Reading an antibody interface with Veg protein, edit by edit

The target is Veg protein from Fructilactobacillus, possibly a single domain of it, and the binder is an antibody Fv. All structures and binding outcomes here come from computation, not from measurement.

Target sequence: MNLPDIKSWIKGHLGSDIKVTEQAGRKRTNEYEGVLSEVFPAVFIVDLESNEQPAQASFTYSKILTEDIEVTFINKD

Starting design: VH: EVKLLESGGGLVKPGGSLKLSCTASGIDISKQRMSWVRQIPEKRLEWVASIFIRGRTYYPDSVAGRFTISRDNVRNILYLQMSSLRSEDTALYYCARGLALDYWGQGTLVTVSS VL: DIVMTQAAFSNPVTLGTSASISCRSTKSLLLNNGYTFLYWYLQKPGQSPQLLIYQGDDQESGVPNRFSSSGSGTDFTLRISRVEAEDVGVYYCAQSAQLPYTFGGGTKLEIK

Predicted starting complex, target first:
């Protein structure tokens, strides 16, 4: 996929449950699970909801293109 | 085209209650954060409530326990139930969309006075 | 609470010249992955606030490119090149890095 296709794909899932796996080093990954809550022109935001303090993480679309992150939309039905 | 329209403001006595509405079109409020922000007469802005996509709500200490944000996803209407109102709650109340508050309504005025 | 501080007035500017508006936070707004949860809004006379800049330096759709933001951590500057009469209003900075979400007191842009 090219960058416009990636942006369109992410935008189409606004409000969906999402998992992001980020490469953090040669053998390390970080995993983020939550809801796709914002789609900005350069970044998208994942809500990592908690009971007391909401947490959020941001990711650039270009990191999907370079495969520095992997995005999966989760259907829990 | 996104439109947000607040209503339900008015004059109320201290200790009273009021329910504000925000009618939304051009967006689905169930798929984004929605917030209430108030503007105190000397132009100060204060966040007063948010409802997140999965329905969790958050408030500052100044209104916690007195204000309740809710929504009707079928009618696409956001609400703010205000109770135990105080004179310092006098403000213009806006609804706004998203984390960045990229769309605002025109506001509805709440006046709390004896 | 994170306190956002702005001067109440900018230095008066002549139409067509540049203006700068400063904002300071009491805590770093830099979060995970290096992104900053800072926003700039303009409230024109008689209107609701409108978003100009989000994430510290990204422009909202339809905002002229003569608006730009810079800074990091706790010190931020909104720059307006070639100031126009329609830029008159109060400029607010805001943060969403932690609860409660907070706004600066606003800076009124003055034109000579």

Residues are numbered sequentially along each chain, not by an antibody scheme. H: marks the heavy chain, L: the light chain, and residues without a prefix belong to the target.

The starting design sits across several target strands and their adjoining loops. H:R33 forms a salt bridge with D47, and H:R54 with D17. H:F52 rests against D47 and P54, while H:L99 lies on E38 and I45. From the light chain, L:Y35 covers V43 and T60, and L:Y54 meets F40 and P41. Each design below is compared with the parent sequence, meaning the best one so far.

Q: What does L:G56T do in CDR-L2?

A: Predicted binding is essentially unchanged. Neither glycine nor threonine makes steady contact with the target, so the added side chain appears to have nothing to engage. The parent sequence stays.

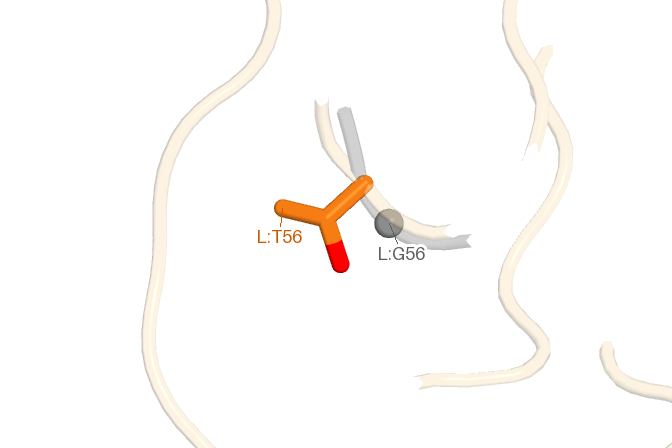
L:G56T has no target residue near enough to draw; in close-ups, old side chains are gray, new ones orange and target residues blue. Dashes in these pictures mark polar contacts in a single prediction; the description keeps to bonds found in a majority of the models.

Q: What happens when H:R33F in CDR-H1 is combined with the framework edit L:Y54M?

A: Predicted affinity falls sharply, and the pair is dropped. Phenylalanine cannot reproduce the arginine's salt bridge with D47, and methionine removes the ring that lay on F40 and P41. Either loss could matter, but the complex is modelled too uncertainly to describe new contacts.

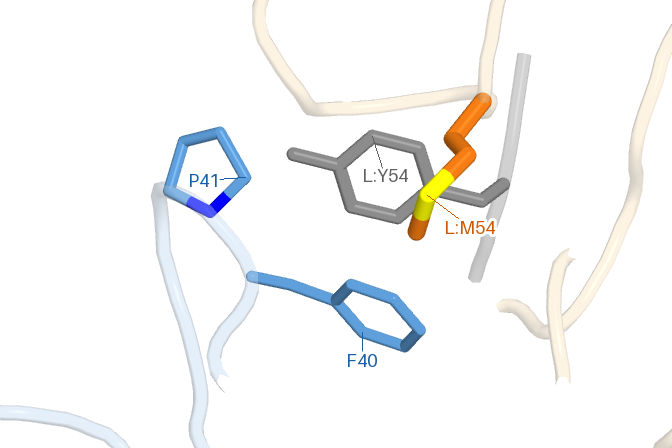
L:Y54M beside target F40 and P41.

Q: How does H:Y58W fare in CDR-H2?

A: Predicted affinity rises. The tyrosine touched P54 and hydrogen-bonded to the backbone of S50. Tryptophan gives up that bond but spreads over E52, Q53 and P54, which suggests that this loop rewards a broad ring more than a hydroxyl. The edit joins the parent sequence.

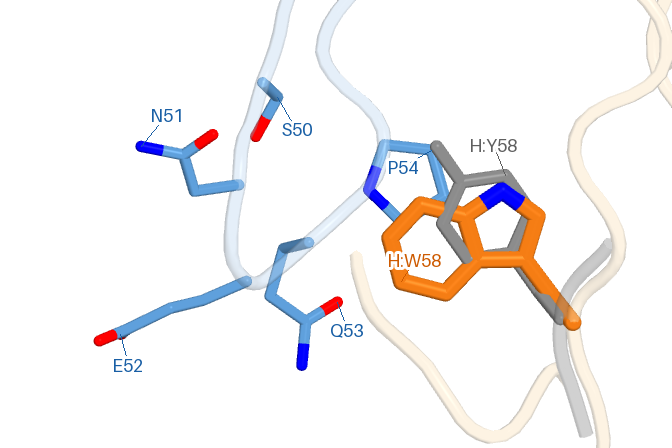
H:Y58W with the target loop from S50 to P54.

Q: What about L:Q55Y in CDR-L2?

A: This design is predicted to bind worse and is set aside. Glutamine lay against F40, whereas tyrosine meets V43 and I45, and L:Y35 picks up T60. Leaving F40 may cost more than the new packing returns, though the contacts do not settle it.

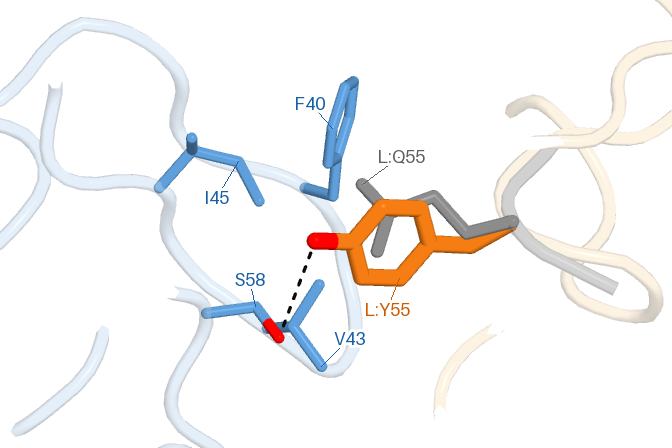
L:Q55Y among target F40, V43, I45 and S58.

Q: What comes of L:N33S in CDR-L1 with L:L99V in CDR-L3?

A: Predicted binding is improved, and both edits are kept. The asparagine only grazed S58, but the shorter serine settles against it, hydrogen-bonding to its backbone and side chain. Valine retains the leucine's backbone bond to Q53 and contact with P54, while packing less on Q53. The serine is a plausible source of the gain, but neither edit is tested alone.

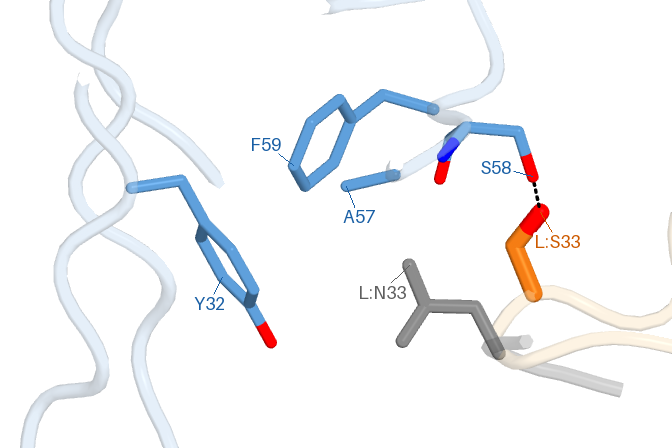
L:N33S near target Y32, A57, S58 and F59.

Q: Does H:L99V in CDR-H3 make a difference?

A: Predicted affinity stays about level, so the leucine remains. Valine keeps the backbone bond to E38 and the packing on E38 and F40, exchanging I45 for S37. Elsewhere, L:F37 gains Q56, L:S33 loses its packing on S58, and H:D102 comes near the like-charged E38. These shifts seem to cancel.

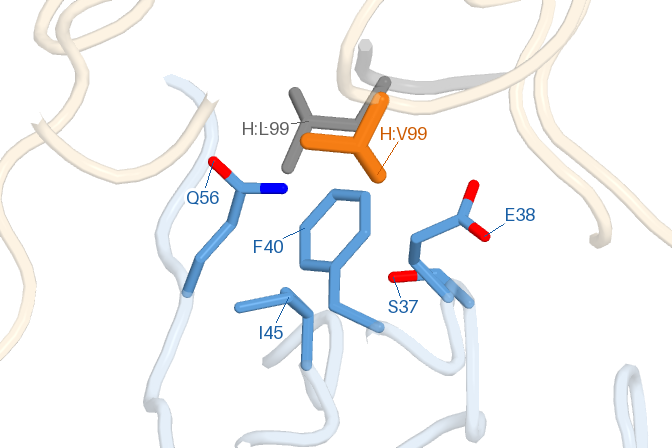
H:L99V with target S37, E38, F40, I45 and Q56.

Q: What follows from H:I53V in CDR-H2?

A: Predicted affinity is higher, and valine is carried forward. Isoleucine touched G15, V35 and S37, while valine here rests only on V35, and H:L99 slips off I45. However, H:Q32 now packs on L14 and hydrogen-bonds to E38. Trimming the side chain may let the neighbouring CDR-H1 loop seat more closely.

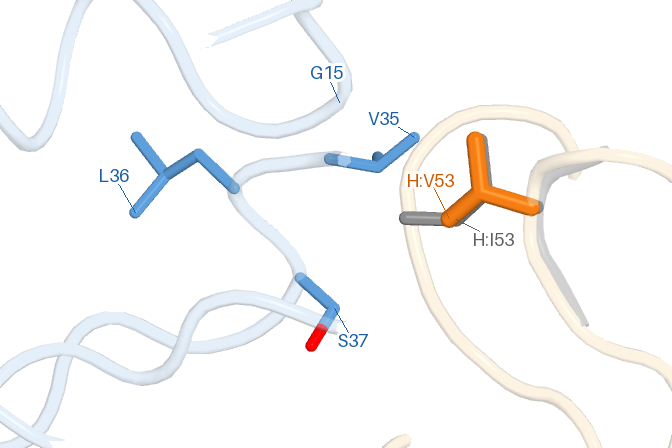
H:I53V beside target G15, V35, L36 and S37.

Q: How does the neighbouring edit H:F52Y turn out?

A: It is far inferior by the score, and phenylalanine stays. Both rings pack on D47 and P54, so the contacts do not explain the drop. Possibly the added hydroxyl is crowded, or buried without a hydrogen-bonding partner.

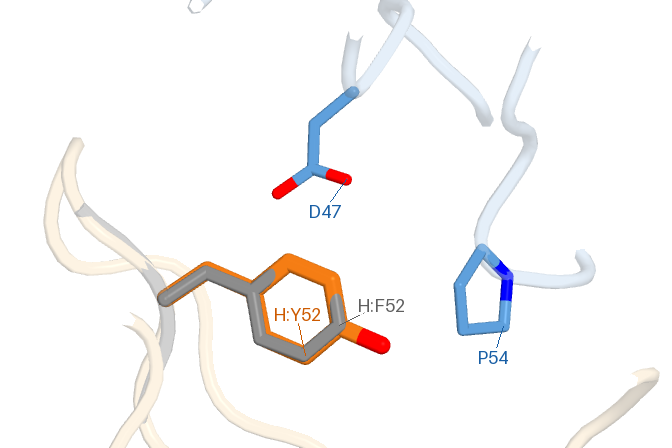
H:F52Y against target D47 and P54.

Q: What is the effect of L:L31I and L:Y39R, both in CDR-L1?

A: Predicted binding is reduced, and neither is kept. L:I31 packs on A57 where leucine met S58, and L:R39 only brushes E38 where tyrosine brushed F40. H:R33 gains contacts with S37 and E38, but H:Q32 loses its bond to E38, H:L99 its packing there, and L:S33 a bond to S58. This wider rearrangement may explain the decline.

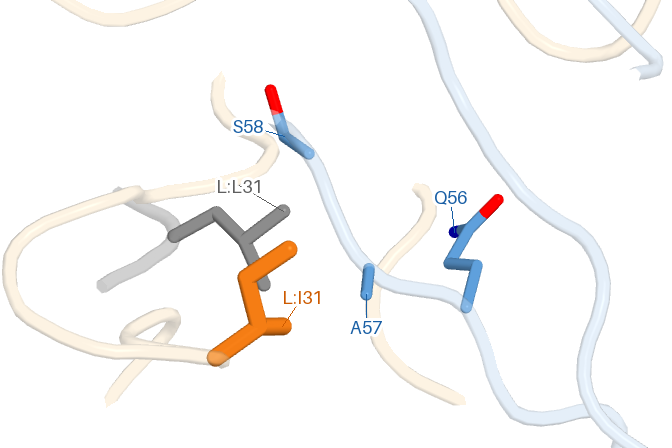
L:L31I near target Q56, A57 and S58.

Q: What do L:G34D in CDR-L1 and L:E60F in CDR-L2 do together?

A: The design is superior by the score and becomes the parent sequence. Aspartate reaches T60, where glycine had no lasting contact. Phenylalanine stays clear of the target, giving up the glutamate's salt bridge to K7 and packing on P41. Meanwhile H:L99 and L:Y35 both gain I45, and L:N32 bonds to S58 as L:S33 loses a bond there. Better cover of hydrophobic I45 may outweigh the lost charge pair, though credit cannot be divided between the edits.

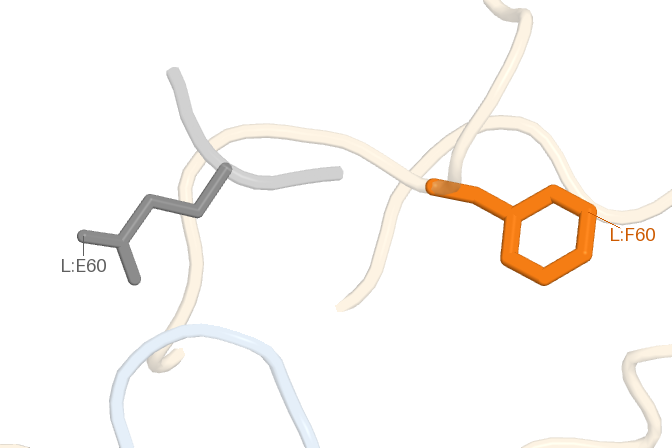
L:E60F, with the old binder laid onto the new pose and no target residue near enough to draw.

Q: Where does H:W58G with L:D57I in CDR-L2 lead?

A: Predicted affinity is much lower, so the pair is discarded. Glycine removes the ring that covered E52, Q53 and P54, while L:57 has no steady contact in either form. H:Q32 loses L14 and E38, and H:F52 leaves D47, although L:D34 gains a salt bridge with K63. Losing the tryptophan is a likely cause, but an indirect effect of L:D57I is also possible.

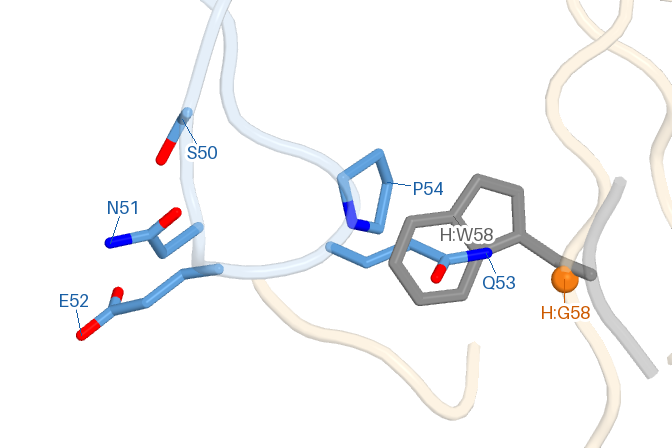
H:W58G with the target loop from S50 to P54.

Q: What about L:Y54L together with L:G56Y?

A: Predicted binding is roughly unchanged, and the parent sequence stands. Leucine holds F40 but not P41, and L:Y56, like glycine, finds no stable partner. H:K31 gains a salt bridge to D77, while H:R54 loses packing on G34. A ring thus seems dispensable at L:54, which hints that H:R33F was the more damaging half of the earlier pair with L:Y54M.

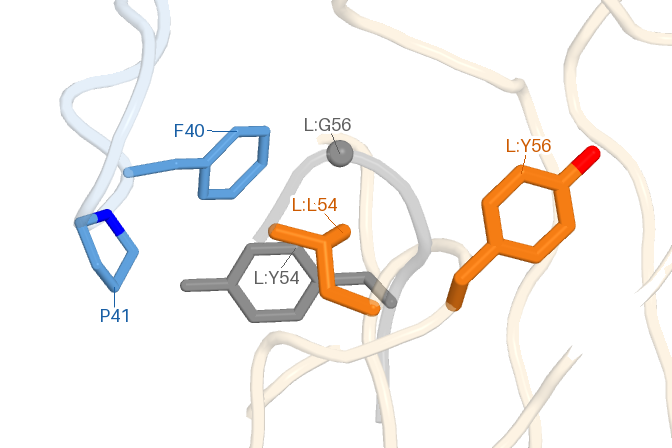
L:Y54L and L:G56Y, with target F40 and P41.

Q: How do H:Q32S in CDR-H1 and L:Q98H in CDR-L3 fare?

A: Predicted affinity falls steeply, and both are rejected. H:Q32 packed on L14 and bonded to E38, but serine merely grazes S37, probably being too short for either job. L:H98 loses the glutamine's faint touch on Q53. New light-chain contacts with S58 come with the loss of H:K31 on L14 and of the L:V99 bond to Q53. Either edit may contribute.

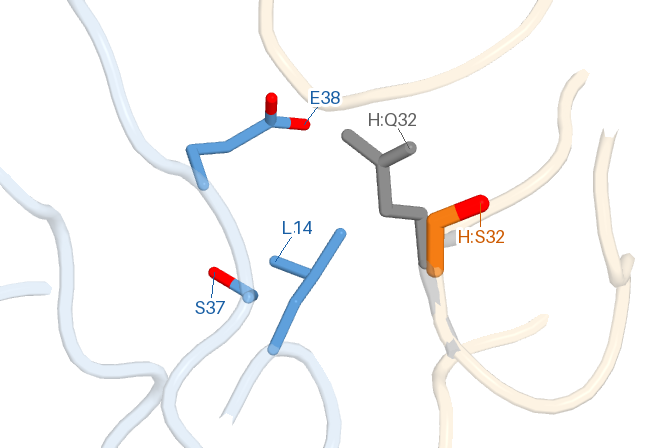
H:Q32S near target L14, S37 and E38.

Q: What results from H:R54H in CDR-H2 with H:G98N in CDR-H3?

A: This design is predicted to bind worse and is not kept. Arginine formed salt bridges with D17 and E49 and bonded to the G34 backbone. Histidine, shorter and mostly neutral, manages a hydrogen bond to D17 and packing on V35. H:N98 presses on E38, which glycine scarcely touched, while H:Q32 loses its bond there and H:L99 leaves F40 and I45. Despite gains elsewhere, weaker charge pairing and crowding are both plausible causes.

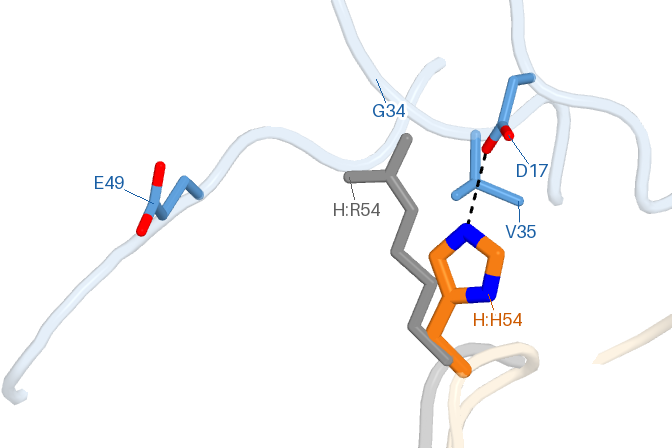
H:R54H with target D17, G34, V35 and E49.

Q: What does L:Y35L do in CDR-L1?

A: Predicted binding is greatly reduced, so tyrosine stays. Its ring spanned F40, V43 and I45, whereas leucine meets V43 and S58. New hydrogen bonds appear elsewhere, but H:Q32 loses L14 and E38, and H:R54 its bond to G34. Hydrophobicity alone seems insufficient here without a broad, flat side chain.

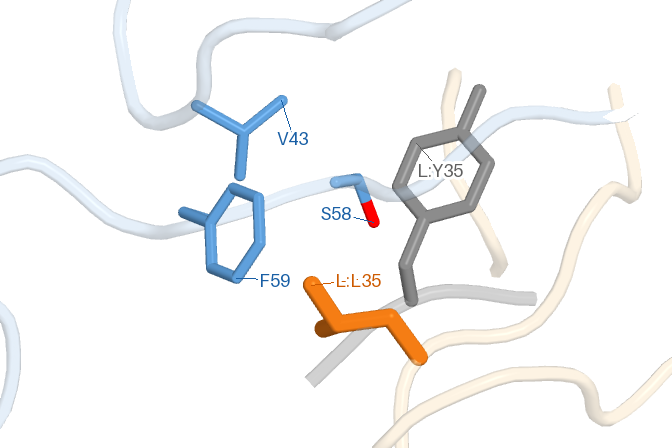
L:Y35L with target V43, S58 and F59, the old binder laid onto the new pose.

Q: What happens with H:G98V and L:D57N?

A: The pair is far inferior by the score and is dropped. H:V98 loses glycine's light touch on E38, and L:57 again makes no steady contact. E38 switches partners, leaving H:Q32 and H:L99 for H:R33 and H:A100. Both replacements of H:G98 accompany disruption here, suggesting little room for a side chain. Yet both replacements of L:D57 also accompany large predicted losses, so the cause remains open.

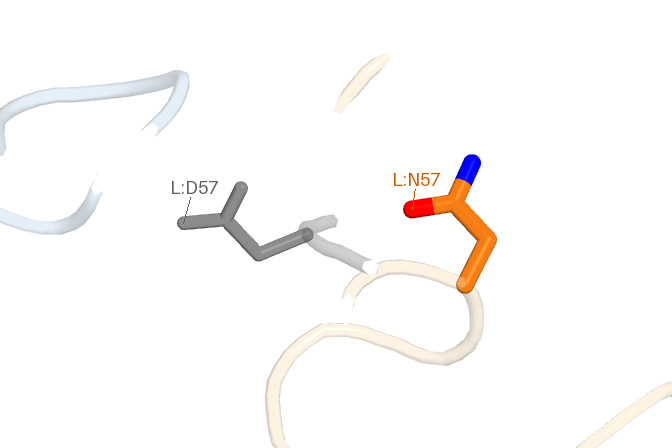
L:D57N, with the old binder laid onto the new pose and no target residue near enough to draw.

Q: How does L:L31Y perform in CDR-L1?

A: Predicted affinity is lower, and leucine is retained. It only skimmed Q56, A57 and S58, while tyrosine packs on A57 and S58. H:R33 gains a bond to Q56, but L:N32 loses its bond to S58. As with isoleucine here, closer packing on A57 may come at the expense of a neighbour's hydrogen bond.

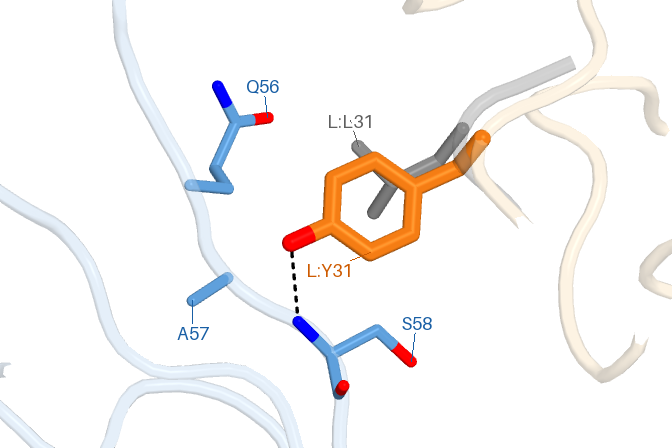
L:L31Y beside target Q56, A57 and S58.

Q: What does L:Y35W do in the same loop?

A: Predicted affinity is about the same, so the parent sequence stays. Tryptophan covers F40, V43 and I45 just as tyrosine does, although H:L99 loses I45. Taken with the leucine result, this suggests that the patch suits an aromatic ring but gains nothing from a larger one.

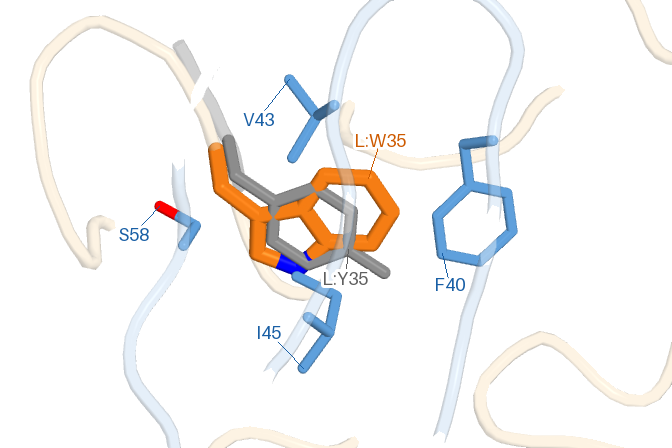
L:Y35W with target F40, V43, I45 and S58.

The best design overall carries H:I53V, H:Y58W, L:N33S, L:G34D, L:E60F and L:L99V. It is predicted to bind far better than the start, with a confidently modelled interface.

Final design: VH: EVKLLESGGGLVKPGGSLKLSCTASGIDISKQRMSWVRQIPEKRLEWVASIFVRGRTWYPDSVAGRFTISRDNVRNILYLQMSSLRSEDTALYYCARGLALDYWGQGTLVTVSS VL: DIVMTQAAFSNPVTLGTSASISCRSTKSLLLNSDYTFLYWYLQKPGQSPQLLIYQGDDQFSGVPNRFSSSGSGTDFTLRISRVEAEDVGVYYCAQSAQVPYTFGGGTKLEIK

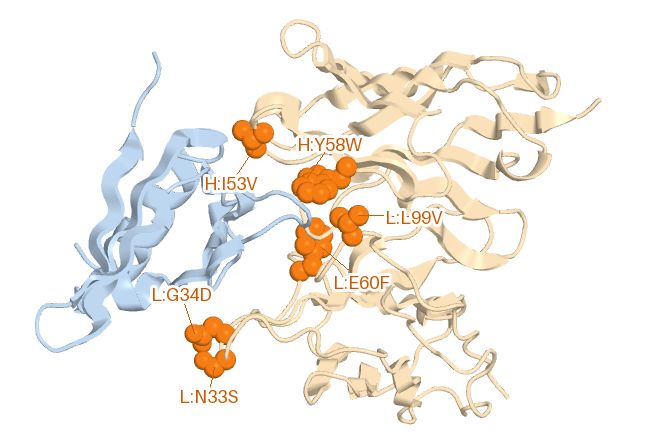
The final complex, with the target pale blue, the binder pale orange and side chains that differ from the start as orange spheres.

For this target, the predictions favor aromatic cover at several sites: tyrosine or tryptophan at L:35 over F40, V43 and I45, tryptophan at H:58 along E52 to P54, and phenylalanine at H:52 against D47 and P54. They favor arginines facing the acidic residues, H:R33 at D47 and H:R54 at D17 and E49, though these are only tested in paired edits. Around E38, they favor the reach of H:Q32 and an aliphatic residue at H:99 that keeps its backbone bond, with compact valine at H:53 on nearby V35. Small polar CDR-L1 residues appear to suit S58 and T60.

The predictions argue against tyrosine at H:52, L:31 or L:55 and leucine at L:35, and less certainly against replacing H:G98 or L:D57. L:56 appears to offer little. Many of the designs predicted to bind worse gain contacts somewhere while losing the bond from H:Q32 to E38, so a new contact is best judged by what it displaces.